# Fitting an antibody to a SAF domain

The surface this antibody covers combines short strands, neighbouring loops and the start of a helix, mixing hydrophobic and charged side chains. It belongs to a SAF domain-containing protein from Actinoplanes lutulentus. The binder is an Fv, a pair of heavy-chain and light-chain variable domains.

Target sequence: MVGVPVRLADPTALTLVRAGQRVDLLHPGDPGTAVASNALVLEVSGKGDPTTGGLLLALRPDEAERAVAAADQGFAILIRPG

Starting binder: VH: EVQLVESGGGLIQPGGSLRLSCAASGLTISSYDMSWVRQAPGKGLEWVSVIMGPRFTKYADSVKGRFTISRDNSKNTLYLQMNSLRAEDTAVYYCARVYGGFDSWGQGTLVTVSS VL: DIQMTQSPSSLSASVGDRVTITCQASQDIDDYLNWYQQKPGKAPKLLIYDADSLETGVPSRFSGSGSGTDFTFTISSLQPEDIATYYCQQDYDVTYTFGQGTRLEIK

Every structure and outcome here is computed; none comes from a measurement. Numbering is sequential along each chain. Each mutant is built from and compared with the template, the best design so far.

## 1. Heavy-chain Tyr99Val

Q: Relative to the template, is Tyr99Val predicted to bind more tightly or more loosely?

A: Far more loosely. In CDR-H3, Tyr99 rests against target Val2 and Pro61 and hydrogen-bonds to Glu65. Valine is short and lacks a hydroxyl, so it probably cannot do both jobs. The mutant has no reliable modelled pose.

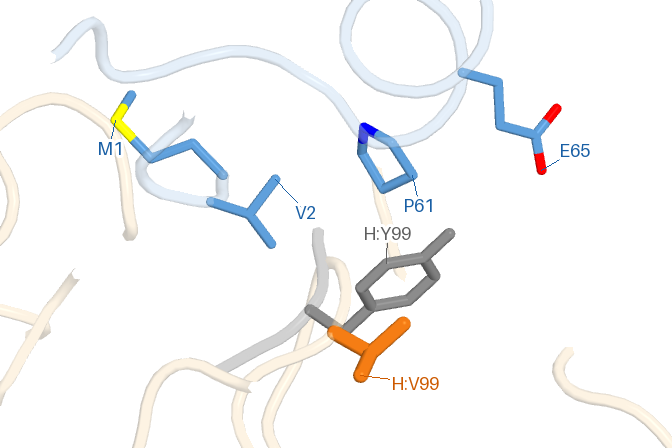
Heavy-chain Tyr99Val with target Val2, Pro61 and Glu65, showing the old side chain in gray, the new in orange and the target in blue. Dashes in these pictures mark polar contacts in a single prediction; some don't hold up in repeat predictions, and the text doesn't count them.

## 2. Light-chain Tyr92Met

Q: Tighter or looser predicted binding after Tyr92Met?

A: Much looser. This CDR-L3 tyrosine lies against target Arg22 and hydrogen-bonds to it through the backbone. Methionine's placement is uncertain, but a flexible chain may support arginine less well than a flat ring does.

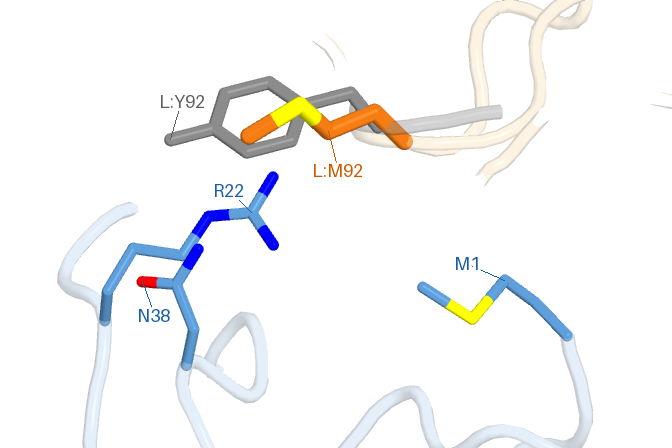
Light-chain Tyr92Met with target Arg22 and Asn38.

## 3. Light-chain Tyr32Trp, Tyr92Val and Asp93Gly

Q: For predicted binding, is this triple mutant an upgrade or a downgrade?

A: A large downgrade, with no dependable pose. In CDR-L1, Tyr32 touches target Met1 and Arg60, while Asp93 only grazes Arg22 and Leu40. Tryptophan adds bulk, valine removes the ring beside Arg22, and glycine adds flexibility. Any could contribute.

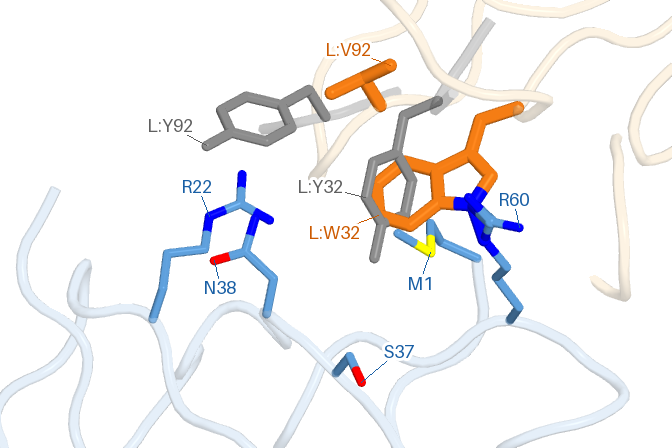
Light-chain Tyr32Trp and Tyr92Val with target Met1, Arg22 and Arg60.

## 4. Heavy-chain Met52Leu, light-chain Asp30Ser and Tyr92Met

Q: Is this mutant expected to bind more tightly or more loosely than the template?

A: Far more loosely, and its position is unresolved. Met52 in CDR-H2 contacts target Leu42, and Asp30 forms a salt bridge with Arg60 that serine cannot make. Tyr92Met is very damaging alone, so the other mutations cannot be judged.

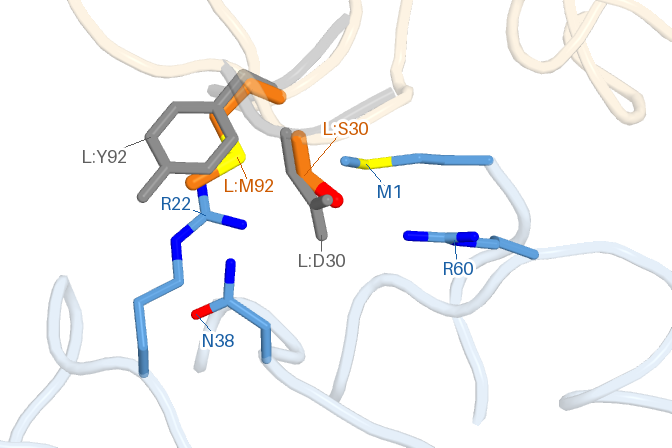
Light-chain Tyr92Met and Asp30Ser, overlaid on the template's pose, with target Arg22, Asn38 and Arg60.

## 5. Heavy-chain Tyr99Asn

Q: Tighter or looser in the model after Tyr99Asn?

A: Much looser, without a trustworthy pose. Asparagine can hydrogen-bond, but it is probably too short to reach target Glu65 and too polar to cover Val2 and Pro61.

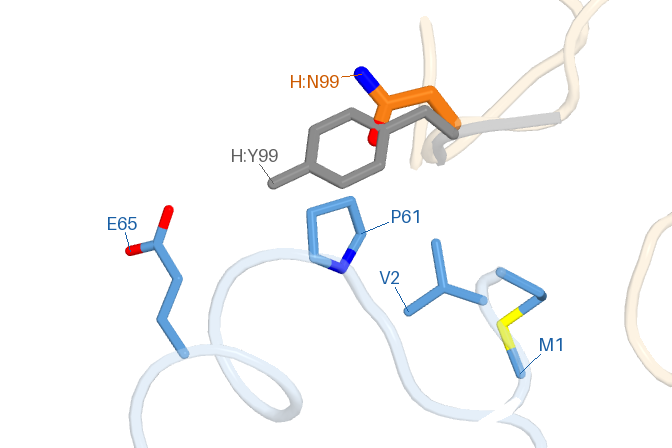
Heavy-chain Tyr99Asn with target Val2, Pro61 and Glu65.

## 6. Heavy-chain Phe56Met

Q: Is Phe56Met a predicted upgrade or downgrade?

A: A steep downgrade. Phe56 in CDR-H2 sits on target Leu42 and Leu56. Methionine is also hydrophobic, yet the mutant finds no convincing pose, suggesting that these leucines favor a broad, rigid ring.

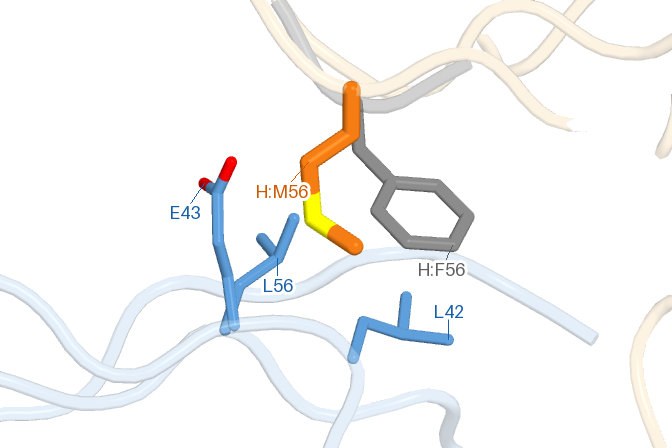
Heavy-chain Phe56Met, overlaid on the template's pose, with target Leu42 and Leu56.

## 7. Heavy-chain Tyr99Glu

Q: Compared with the template, is Tyr99Glu predicted to be a tighter or a looser binder?

A: Far looser, with an uncertain pose. Like valine and asparagine, glutamate lacks the ring that covers target Val2 and Pro61. Its negative charge may also repel Glu65.

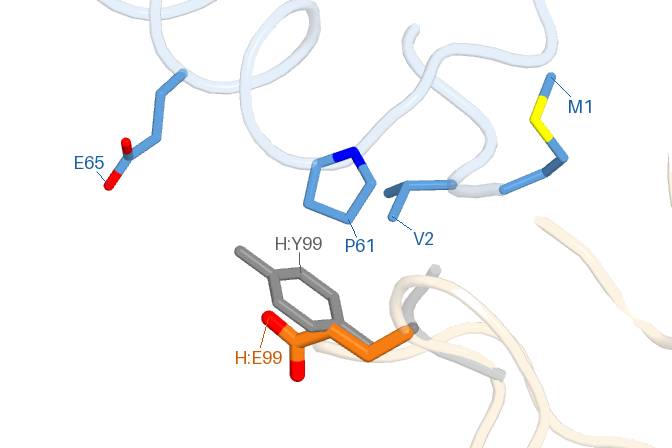
Heavy-chain Tyr99Glu with target Val2, Pro61 and Glu65.

## 8. Heavy-chain Phe56Tyr and Gly100Glu, light-chain Asp30Asn

Q: Tighter or looser computed binding after these mutations?

A: Much looser, and no pose is credible. Tyrosine brings a hydroxyl to the ring beside the target's leucines. Glutamate may crowd the spot where Gly100 skims target Met1, Val2 and Pro61. Asparagine removes the charge paired with Arg60. These effects cannot be separated.

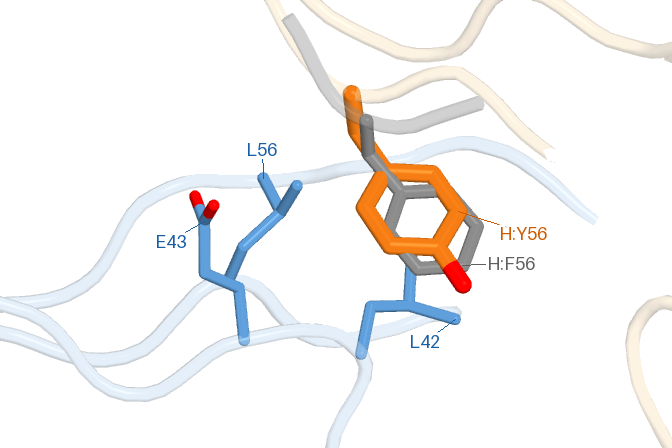
Heavy-chain Phe56Tyr with target Leu42, Glu43 and Leu56.

## 9. Heavy-chain Asp33Tyr and Phe56Asn, light-chain Asp91Leu

Q: For modelled binding, is this mutant an upgrade or a downgrade?

A: A large downgrade, with no reliable placement. Asp33 in CDR-H1 hydrogen-bonds to the backbone of target Gly3, where tyrosine may be too bulky. Asparagine removes the ring from Leu42 and Leu56, and leucine replaces an acid that brushes Met1. No single mutation can be blamed.

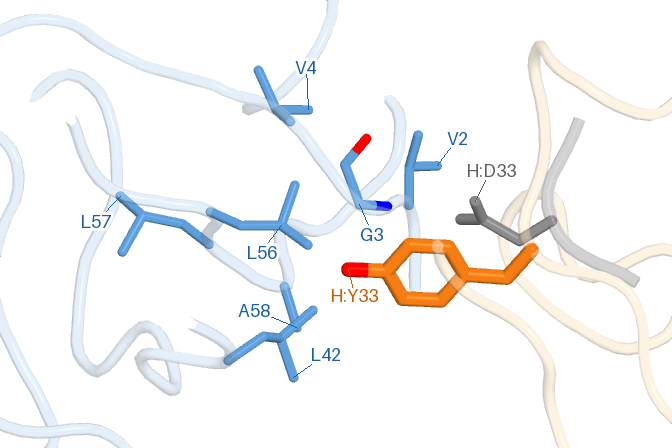
Heavy-chain Asp33Tyr, overlaid on the template's pose, with target Val2, Gly3 and Leu42.

## 10. Light-chain Asp91Asn

Q: Relative to the template, is Asp91Asn expected to bind more tightly or more loosely?

A: More loosely, and the pose becomes doubtful. Asp91 in CDR-L3 makes only glancing contact with target Met1. Asparagine has nearly the same shape, so the charge may matter, perhaps by attracting Met1's free amino group.

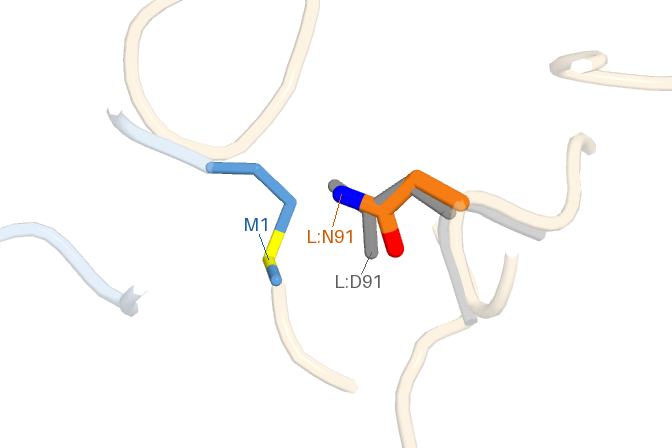
Light-chain Asp91Asn with target Met1.

## 11. Heavy-chain Tyr32Ser

Q: Tighter or looser predicted binding after Tyr32Ser?

A: Much tighter. Neither side chain at this CDR-H1 position touches the target consistently, so contacts do not explain the gain. A smaller residue might let neighbouring loops settle differently. This mutant becomes the template.

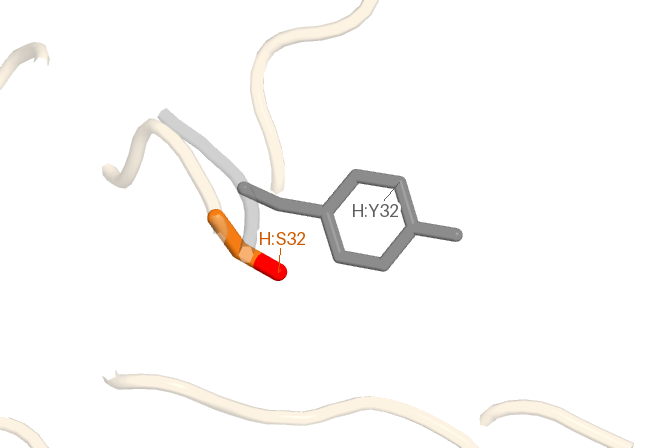
Heavy-chain Tyr32Ser, with no target residue near enough to draw.

## 12. Heavy-chain Gly101Val

Q: Is Gly101Val an upgrade or a downgrade in predicted binding?

A: A large downgrade. Both residues merely brush target Met1, but contacts change elsewhere. Heavy-chain Phe56 gains contact with target Glu43, and light-chain Val94 with Leu42. Meanwhile, light-chain Asp30 loses its hydrogen bond to Asn38, Tyr49 leaves Pro61, and Asp50 leaves Arg60. The branched valine may reshape CDR-H3 and tilt the antibody. The template is unchanged.

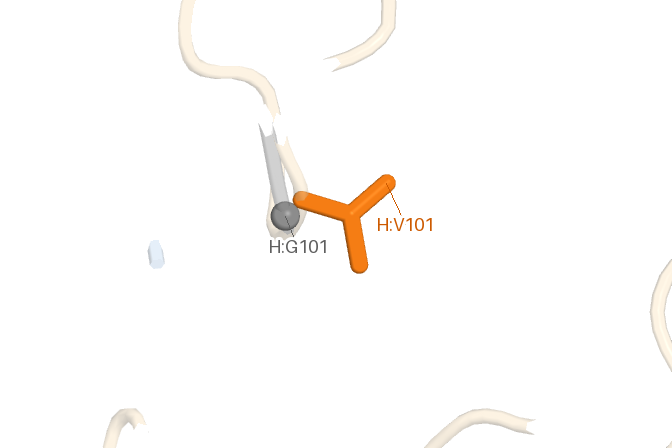
Heavy-chain Gly101Val, with no target residue near enough to draw.

## 13. Light-chain Glu55Gln, Thr95Pro and Tyr96Phe

Q: Is this mutant predicted to bind more tightly or more loosely than the template?

A: More tightly. Position 96 rests on target Met1 with either ring, while positions 55 and 95 make no lasting target contact before or after. Phenylalanine may suit the nonpolar methionine, proline may stiffen CDR-L3, and glutamine removes a charge from CDR-L2. Credit cannot be divided, and all three enter the template.

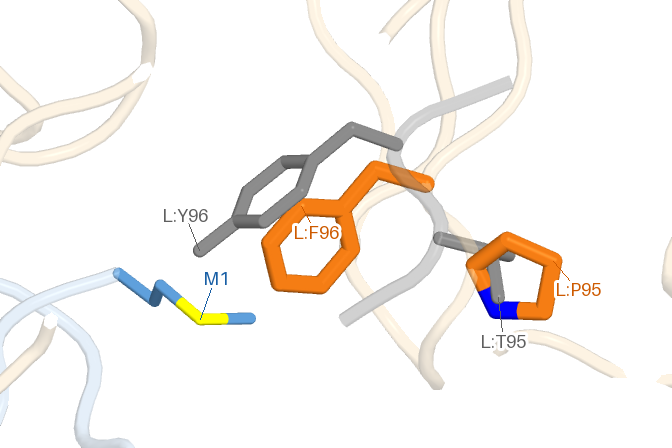
Light-chain Tyr96Phe and Thr95Pro with target Met1.

## 14. Light-chain Tyr92Thr

Q: Tighter or looser in the model after Tyr92Thr?

A: Looser. Threonine keeps the backbone hydrogen bond to target Arg22 and adds a side-chain one, but loses the ring's packing. Together with Tyr92Met, this suggests that the aromatic surface is worth more here than an added polar contact. The template keeps tyrosine.

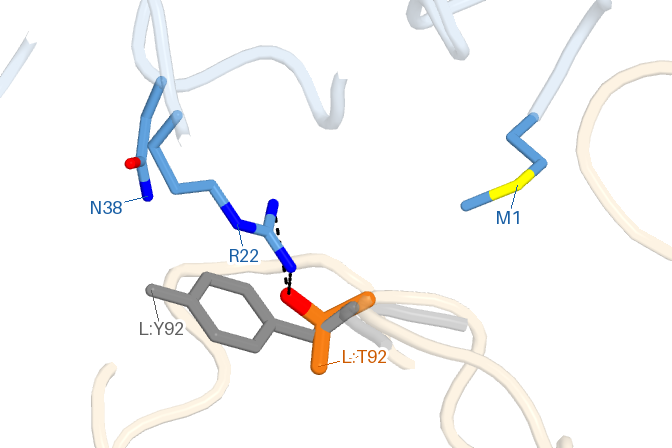
Light-chain Tyr92Thr with target Arg22 and Asn38.

## 15. Heavy-chain Lys58Ser

Q: For computed binding, is Lys58Ser an upgrade or a downgrade?

A: An upgrade. Neither residue at this CDR-H2 position holds a steady target contact, so the cause is unclear and may be indirect. The mutation is kept.

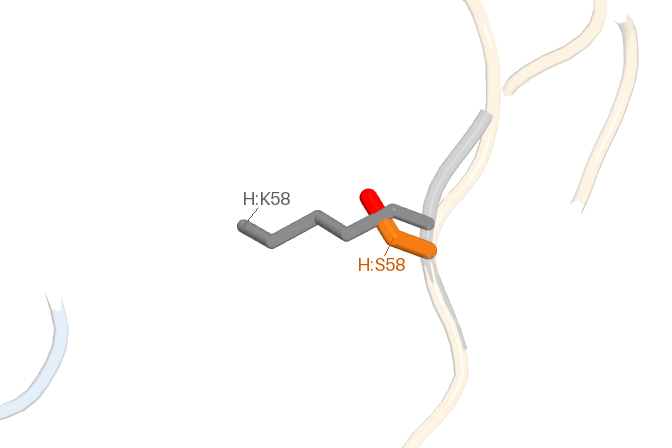
Heavy-chain Lys58Ser, with no target residue near enough to draw.

## The resulting design

The best design carries heavy-chain Tyr32Ser and Lys58Ser with light-chain Glu55Gln, Thr95Pro and Tyr96Phe. It is predicted to bind far better than the starting antibody, through a confidently modelled interface.

Final binder: VH: EVQLVESGGGLIQPGGSLRLSCAASGLTISSSDMSWVRQAPGKGLEWVSVIMGPRFTSYADSVKGRFTISRDNSKNTLYLQMNSLRAEDTAVYYCARVYGGFDSWGQGTLVTVSS VL: DIQMTQSPSSLSASVGDRVTITCQASQDIDDYLNWYQQKPGKAPKLLIYDADSLQTGVPSRFSGSGSGTDFTFTISSLQPEDIATYYCQQDYDVPFTFGQGTRLEIK

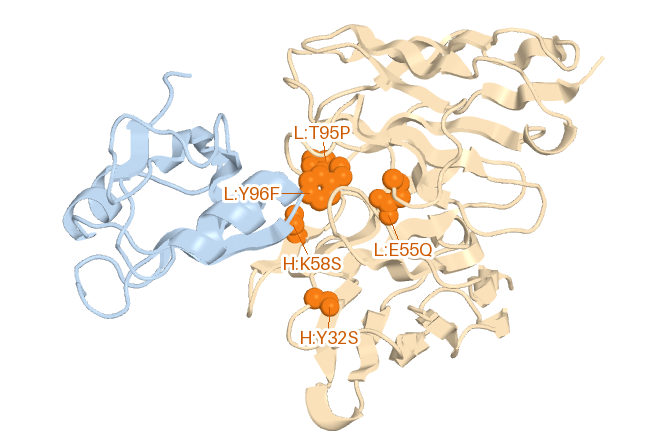
The final complex, with the target pale blue, the binder pale orange and side chains that differ from the start as orange spheres.

## What this target wants

The predictions favor aromatic residues at three anchors: heavy-chain Tyr99 against target Val2, Pro61 and Glu65, heavy-chain Phe56 on Leu42 and Leu56, and light-chain Tyr92 along Arg22.

In the final model, target Met1 is surrounded by heavy-chain Met52 and Val98 and light-chain Phe96, while its backbone hydrogen-bonds to heavy-chain Gly100 and light-chain Asp91. Light-chain Asp30, Asp31, Tyr32 and Asp50 gather around target Arg60. Heavy-chain Asp33 holds the backbone of target Gly3, and heavy-chain Arg55 pairs with Glu43. Of these supporting residues, only Asp91 is tested alone.

The predicted gains come from leaving the anchors intact and changing mostly non-contacting positions, notably to small serines at heavy-chain 32 and 58. The predictions argue against stripping an anchor of its ring, neutralizing light-chain Asp91, or crowding heavy-chain Gly101 with a branched side chain.